A nanobody against UPF0102 protein Q8A57_03615

The starting design is a 120-residue nanobody that rests all three of its binding loops, the CDRs, against strands, helices and loops of its target, the UPF0102 protein Q8A57_03615 from Gammaproteobacteria. All structures and binding effects described here are computed, and none is measured.

Target sequence: MIFSIKPKHRKLQNPSAGAMAENRARSWLEKQGLQLLEKNYRTTRGEIDLIMQDGDTLVFVEVRMRQNERFATAAQSIDHRKQQRIISTAQHYLQAQGLWEKIPCRFDAICLQRDTDNGNGYRVEWLQNAFS

Starting nanobody: DVQLVESGGGLVQPGGSLRLSCAASGDDFNILLMGWYRQAPGKQRELVATITRNGGTDYADSVKGRFTISRDNAKNTVYLQMNSLRPEDTAVYYCNAHIYTASRPLGQYWGQGTLVTVSS

A model of the two together, with the target as the first chain:
Amino acid sequence: MIFSIKPKHRKLQNPSAGAMAENRARSWLEKQGLQLLEKNYRTTRGEIDLIMQDGDTLVFVEVRMRQNERFATAAQSIDHRKQQRIISTAQHYLQAQGLWEKIPCRFDAICLQRDTDNGNGYRVEWLQNAFS
Amino acid sequence: DVQLVESGGGLVQPGGSLRLSCAASGDDFNILLMGWYRQAPGKQRELVATITRNGGTDYADSVKGRFTISRDNAKNTVYLQMNSLRPEDTAVYYCNAHIYTASRPLGQYWGQGTLVTVSS
């Protein structure tokens, strides 16, 4: 009997709630004119939730889901160590694609919050250039 | 510059299978994303499937479970295996890619299309 071997993915599937948040953020950004190039790009250094194209710029996106508005904005909730891991992972992506120092890049954050006034809606906070 | 060339279209009966291929050629390019779109007569072009360089796939709901996208990075080629074909799958199928070149760092490219006809 030959086992069917799935291709090895470098990314692990997120929990169901996390995957839904990423899909909502992706769809929302696509409506803003961005194009998905890669999702859940993972290395031993860290993970990037979404890698998007915005015109001539590569955009590395961190997605967050919040249950209420008790805490800081999306940018304020990404601590410095997390930021450095995202930057390091983005550098790995650029090098692997042959794009290092060849293409403008930025780091964005998306925070999704369930709209308590509308049980089926989400509020989206999109911070362009959230860190560097 | 970079060109995309599709092949593999044709006439097939319902329930049949076809395999589309799309090869990219040119000087000094890197493919970031490849995919297939289709356009039926009188309709807008719609996404069928995409595949990232790392193998992540997405499919339109109408083709999930019947179509499989794959790529050979060494050959700069993307494939669409189409099984259980239906008359509704009749369309011109277009290869699409997002490609880095020095002169066009995040260019979007389209093939000329290949016709798939599913008819009894």
């Amino acid at each position: 009997m030959i086992f069917s071997i799935k291709p090895k993915h470098r990314k692990l599937q997120n929990p169901s709630a996390g995957a839904m948040a990423e899909n909502r953020a992706r769809s929302w950004l696509e409506k803003q004119g961005l194009q998905l190039l890669e999702k859940n790009y993972r290395t031993t250094r860290g993970e990037i939730d979404l890698i998007m194209q915005d015109g001539d710029t590569l955009v590395f996106v961190e997605v967050r889901m919040r249950q209420n508005e008790r805490f800081a904005t999306a940018a304020q909730s990404i601590d410095h160590r997390k930021q450095q891991r995202i930057i390091s992972t983005a550098q790995h992506y650029l090098q692997a694609q042959g794009l290092w120092e060849k293409i403008p890049c930025r780091f964005d954050a998306i925070c999704l919050q369930r709209d308590t006034d509308n049980g089926n809606g989400y509020r989206v906070e999109w911070l362009q250039n959230a860190f560097s | 510059d970079v060109q995309l060339v599709e092949s593999g279209g044709g006439l097939v009966q319902p329930g049949g299978s076809l395999r589309l291929s799309c090869a990219a050629s040119g000087d000094d390019f890197n493919i970031l994303l490849m995919g297939w779109y289709r356009q039926a007569p009188g309709k807008q072009r719609e996404l069928v499937a995409t595949i990232t360089r790392n193998g992540g796939t997405d499919y339109a709901d109408s083709v999930k479970g019947r179509f499989t996208i794959s790529r050979d990075n060494a050959k700069n080629t993307v494939y669409l295996q189409m099984n259980s074909l239906r008359p509704e799958d009749t369309a011109v199928y277009y290869c699409n890619a997002h490609i880095y070149t020095a002169s066009r760092p995040l260019g979007q490219y389209w093939g000329q299309g290949t016709l798939v006809t599913v008819s009894s």

Numbering runs sequentially along each chain, with no antibody scheme. In CDR1, Asn30 hydrogen-bonds to the backbone of target Gln97, while Leu32 and Leu33 cover target Gln35, Leu37, Gln97 and Leu99. In CDR2, Thr52 and Asn54 hydrogen-bond to target Glu38 and Arg53 to target Gln97, and Asp58 forms salt bridges with target Arg26 and Lys39. In CDR3, His98 and the backbone of Leu106 hydrogen-bond to target Gln53, while Tyr100 and Pro105 lie along the target loop carrying Leu99, Lys102 and Ile103. Each mutant is compared with the baseline, the best design so far.

What happens when N54D, P105I and L106P are made together?

Result: Predicted affinity falls sharply, and no reliable pose emerges. Proline has no backbone NH and may disrupt the bond to target Gln53, while Asp54 would bring negative charge beside target Glu38. Either could matter, but the replacements are not tested apart here.

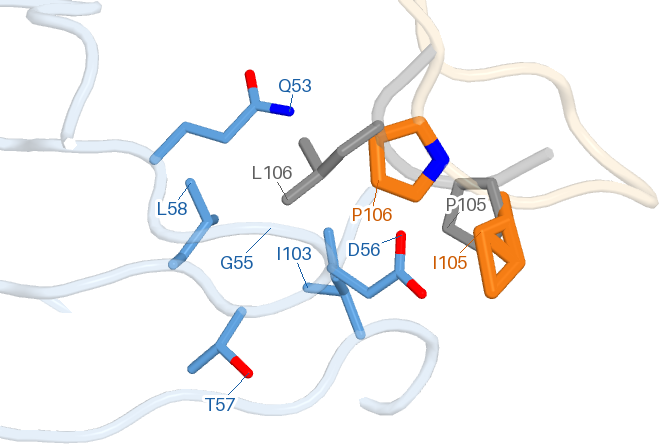
L106P and P105I laid onto the earlier pose near target Gln53, Asp56 and Ile103, with old side chains gray, new ones orange and target residues blue. In every panel, a dashed line is a polar contact in that particular model; the description keeps to bonds found in a majority of the models.

What does L106I do by itself?

Result: It brings a large predicted loss. Binder Leu106 lies against target Gln53, Asp56, Thr57 and Ile103, whereas the mutant cannot be placed with confidence. Isoleucine is just as hydrophobic but branches nearer the backbone, a shape that may be awkward in this version of the interface.

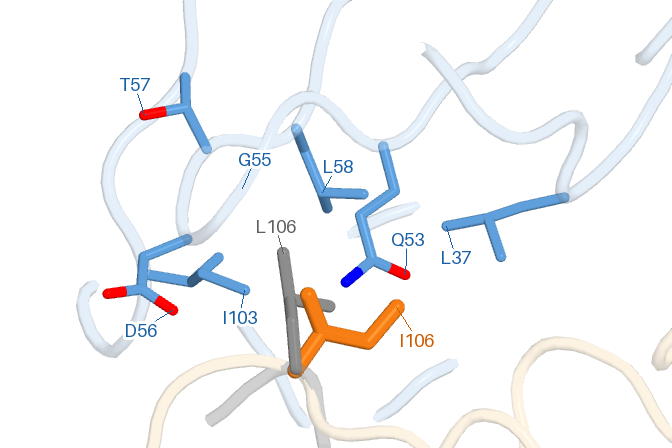
L106I overlaid on the earlier pose, among target Gln53, Asp56, Thr57 and Ile103.

How does the design respond to G56S?

Result: Computed binding goes up, and this mutant becomes the baseline. Binder Gly56 makes no lasting contact, but Ser56 rests against target Lys39. A small polar side chain seems to extend the CDR2 surface without crowding the nearby salt bridges.

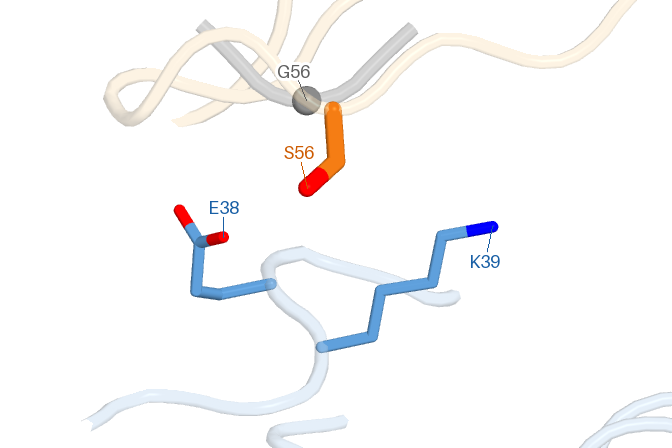
G56S beside target Glu38 and Lys39.

What about exchanging one ring for another with H98F?

Result: The mutant is a far poorer predicted binder. Binder His98 touches target Gln35 and Leu37 and hydrogen-bonds to Gln53. Phenylalanine cannot make that bond, and the complex has no dependable pose, so this baseline may rely on the polar link.

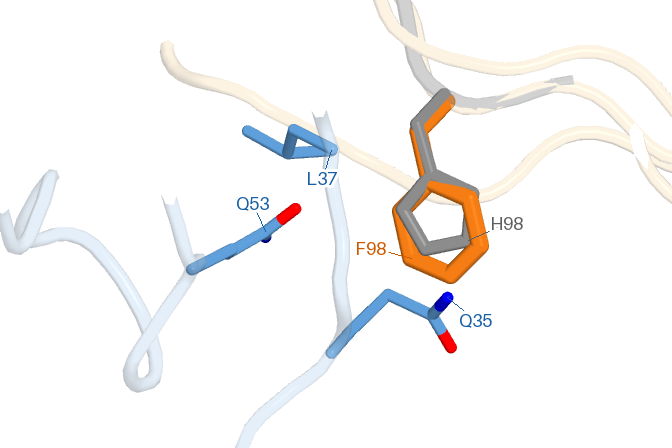
H98F superimposed on the earlier pose, with target Gln35, Leu37 and Gln53.

What follows when Y100F removes a hydroxyl?

Result: Predicted affinity is about unchanged, and Tyr100 stays. Both rings lie against target Leu99 and Lys102, with tyrosine also reaching Ile103 and phenylalanine Gly98. The hydroxyl appears to contribute little.

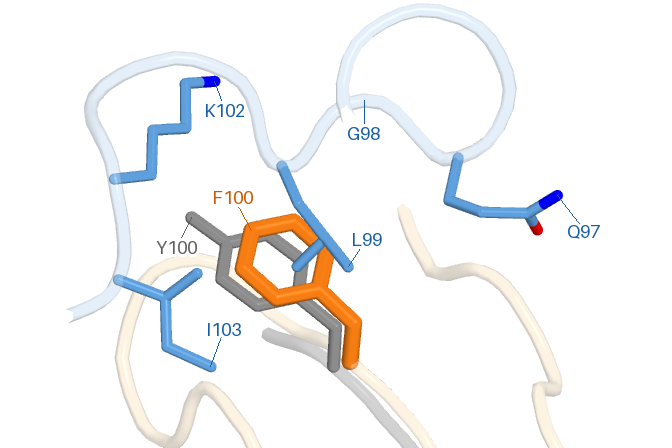
Y100F along target Gly98, Leu99, Lys102 and Ile103.

How do N30D, L33S and L106I fare as a set?

Result: Computed binding drops steeply, leaving the pose uncertain. Aspartate lacks the amide that binder Asn30 offers to the backbone of target Gln97, and serine would cover less of target Gln35 and Leu37 than Leu33 does. Since L106I alone harms the starting design, the CDR1 replacements cannot be assigned the blame.

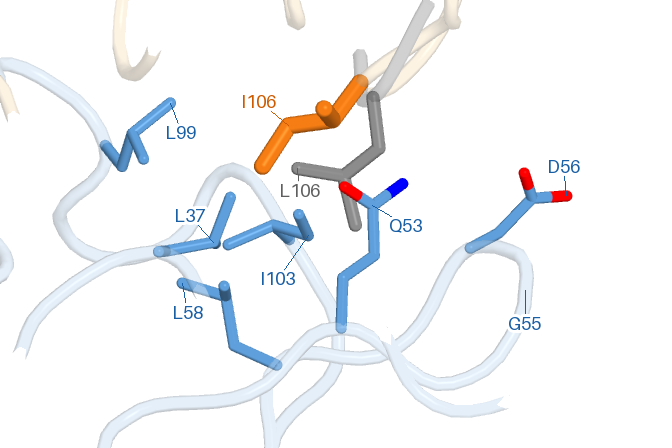
L106I near target Leu37, Gln53, Leu58 and Ile103.

And if the replacement is Y100L?

Result: Predicted affinity falls a long way. Binder Tyr100 spans target Leu99, Lys102 and Ile103, but the leucine mutant finds no convincing placement. Because phenylalanine is tolerated, the likely requirement is a broad aromatic face, which hydrophobicity alone does not supply.

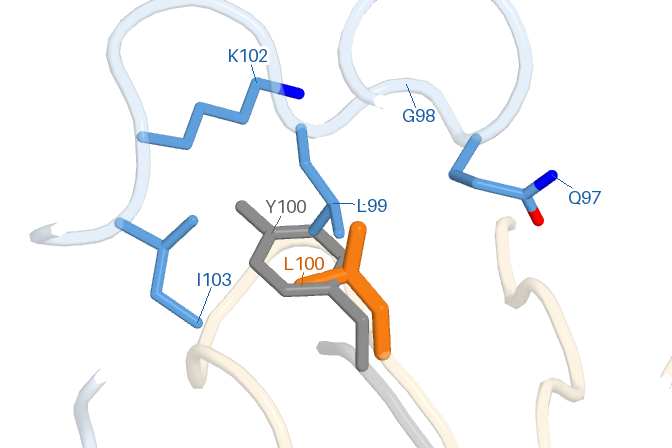
Y100L beside target Leu99, Lys102 and Ile103.

What comes of pairing S56E with D58W?

Result: The predicted loss is large, and the binding arrangement is unresolved. Tryptophan cannot keep the salt bridges from binder Asp58 to target Arg26 and Lys39. Glutamate supplies a negative charge where Ser56 touches that lysine, but it does not rescue the pair and may itself fit badly.

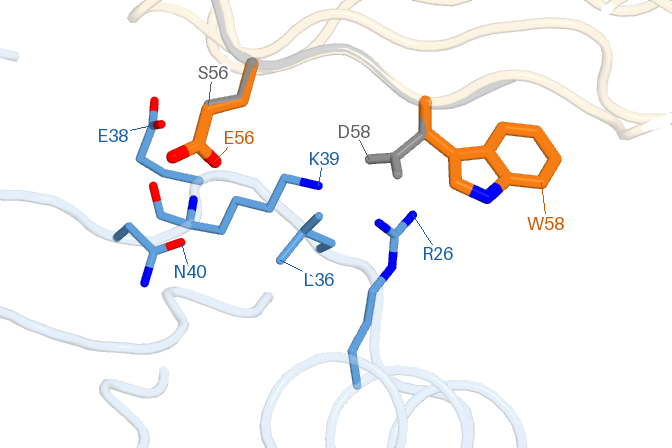
D58W and S56E laid onto the earlier pose, near target Arg26, Glu38 and Lys39.

What if two asparagines turn hydrophobic, through N30L and N54F?

Result: Predicted affinity rises, and both replacements enter the baseline. Leu30 trades a hydrogen bond to the backbone of target Gln97 for packing against Gln97 and Leu99. Phe54 keeps the packing and backbone hydrogen bond that Asn54 has with target Glu38 in the previous baseline, and also reaches Tyr41, Tyr93 and Gln97. Elsewhere, binder Arg53 gains a backbone hydrogen bond to target Glu38, and Pro105 loosens from target Ile103. Burying more surface, including the target tyrosines, plausibly explains the gain, though the credit belongs to the pair.

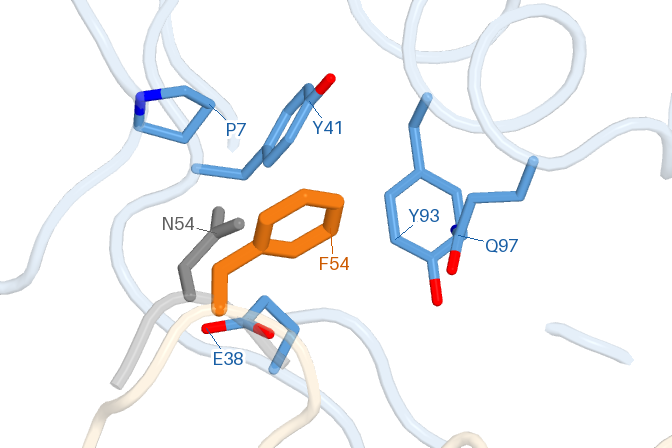
N54F among target Glu38, Tyr41, Tyr93 and Gln97.

Where do L30N and F54S take this baseline?

Result: Computed binding goes down. Asn30 recovers its bond to the backbone of target Gln97, and Ser54 hydrogen-bonds to target Glu38, but the packing at both positions disappears, as does the backbone bond from binder Arg53. Across these two sites, covering surface seems worth more than small polar contacts.

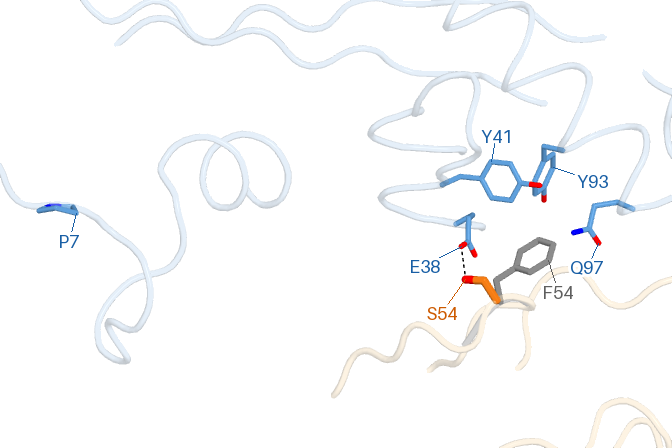
F54S with target Glu38, Tyr41, Tyr93 and Gln97.

What is the effect of F54L, S56V and D58N, all in CDR2?

Result: This is a much poorer predicted binder, with no trustworthy pose. Leucine removes the ring that meets target Tyr41 and Tyr93, valine adds bulk by target Lys39, and asparagine removes the charge that pairs with target Arg26 and Lys39. Any of these could contribute.

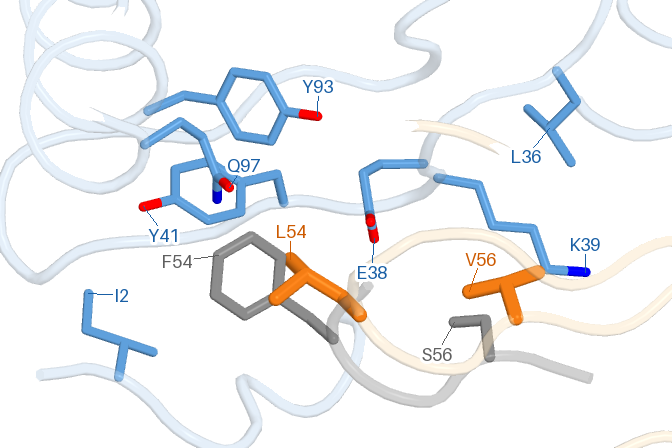
F54L and S56V near target Glu38, Lys39, Tyr41 and Tyr93.

How does F54Y combine with L106I?

Result: Computed binding holds about level, and neither replacement is kept. Tyr54 retains the contacts of phenylalanine and adds a hydrogen bond to target Gln97. Ile106 keeps the backbone bond to target Gln53 but leaves Asp56 and Thr57. Binder Pro105 picks up target Asp56 and Ile103, while His98 loses target Leu37 and Tyr100 loses target Lys102. Isoleucine is therefore tolerable in this setting, perhaps because the other loops now hold the pose more firmly.

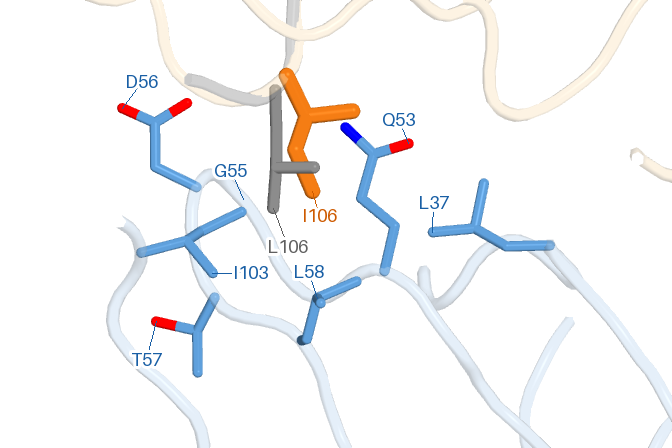
L106I beside target Gln53, Asp56, Leu58 and Ile103.

What happens when CDR3 takes H98F, P105L and L106I at once?

Result: There is a predicted gain, and all three join the baseline. Phe98 stays against target Gln35 and Leu37 without the hydrogen bond to Gln53. Where Pro105 only grazes target Lys102 and Ile103, Leu105 settles against Asp56. Ile106 keeps target Gln53 and Ile103, including the backbone bond, but gives up Asp56, Thr57 and Leu58. Binder Leu33 also loses its packing with target Gln35, and Tyr100 with target Lys102.

These contacts do not readily explain the gain. Two replacements that are harmful alone in earlier designs now belong to an improvement, which suggests that their effects depend on Leu105, on each other or on the changes already made.

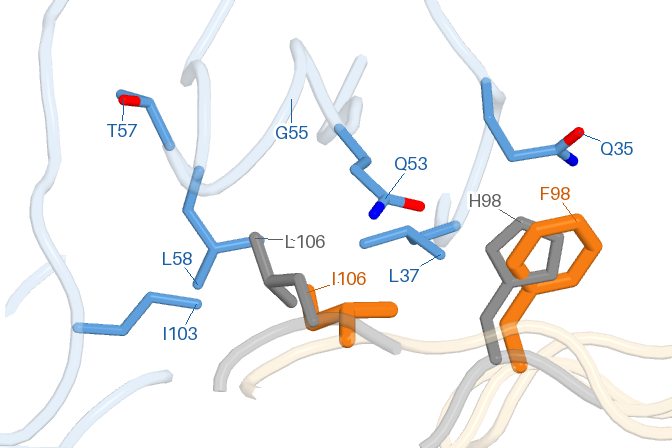
L106I and H98F with target Gln35, Leu37, Gln53 and Ile103.

What do F54R, G55T and R104K do together?

Result: Predicted affinity falls heavily. Arg54 still touches target Glu38 and Tyr41, but loses Tyr93, Gln97 and the backbone bond, and forms no salt bridge with the glutamate. Position 55 has no stable contact either way, and position 104 merely shifts from brushing target Asp56 to brushing Lys102. The contacts point toward position 54 without isolating it.

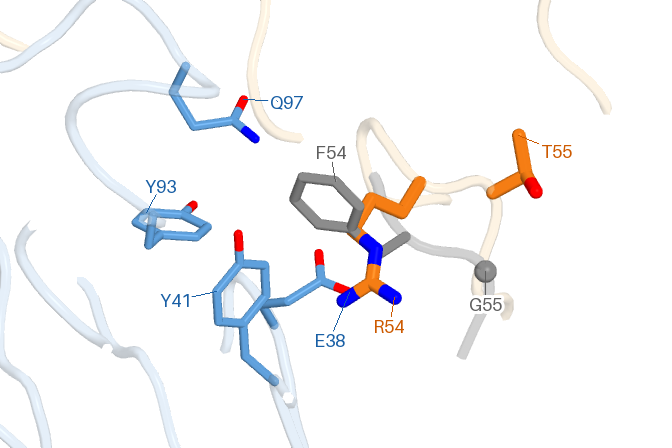
F54R and G55T near target Glu38, Tyr41, Tyr93 and Gln97.

What about replacing two arginines with R53N and R104Y?

Result: Computed binding goes far down. Asn53 preserves the hydrogen bond to target Gln97 and adds packing there, while Tyr104 loses only a glancing touch with target Asp56. The contacts leave so large a loss unexplained, although reduced positive charge or altered loop shape might contribute.

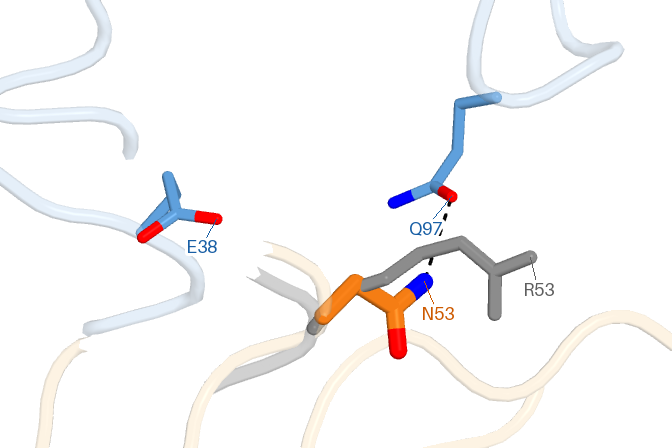
R53N beside target Glu38 and Gln97.

The best design overall carries N30L, N54F, G56S, H98F, P105L and L106I. It is a far better predicted binder than the start, and its interface is modelled with confidence.

Final nanobody: DVQLVESGGGLVQPGGSLRLSCAASGDDFLILLMGWYRQAPGKQRELVATITRFGSTDYADSVKGRFTISRDNAKNTVYLQMNSLRPEDTAVYYCNAFIYTASRLIGQYWGQGTLVTVSS

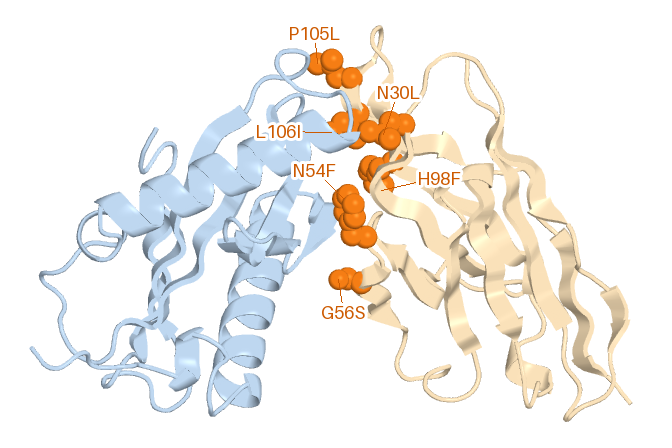
The whole final complex, with the target pale blue, the binder pale orange and the side chains that differ from the start as orange spheres.

What, then, does this target want from a binder? In CDR2, the predictions favor phenylalanine or tyrosine at 54 against target Tyr41 and Tyr93, a small serine at 56 beside target Lys39, and aspartate at 58 facing target Arg26 and Lys39. Thr52 and Arg53 provide hydrogen bonds to target Glu38 and Gln97. In CDR1, the favored design lays Leu30 over target Gln97 and Leu99, and Leu32 over target Leu37, though positions 32 and 52 are never varied.

In CDR3, the predictions favor an aromatic ring at 100 against target Leu99, and leucine or isoleucine at 106 with its backbone bonded to target Gln53. Phe98, Leu105 and Ile106 are favored as a set, so H98F or L106I should not be assumed to help alone. The predictions argue against leucine at 100 and, on the weaker evidence of combined replacements, against small polar or charged residues at 54, proline at 106, loss of the charge at 58, and removal of both Arg53 and Arg104.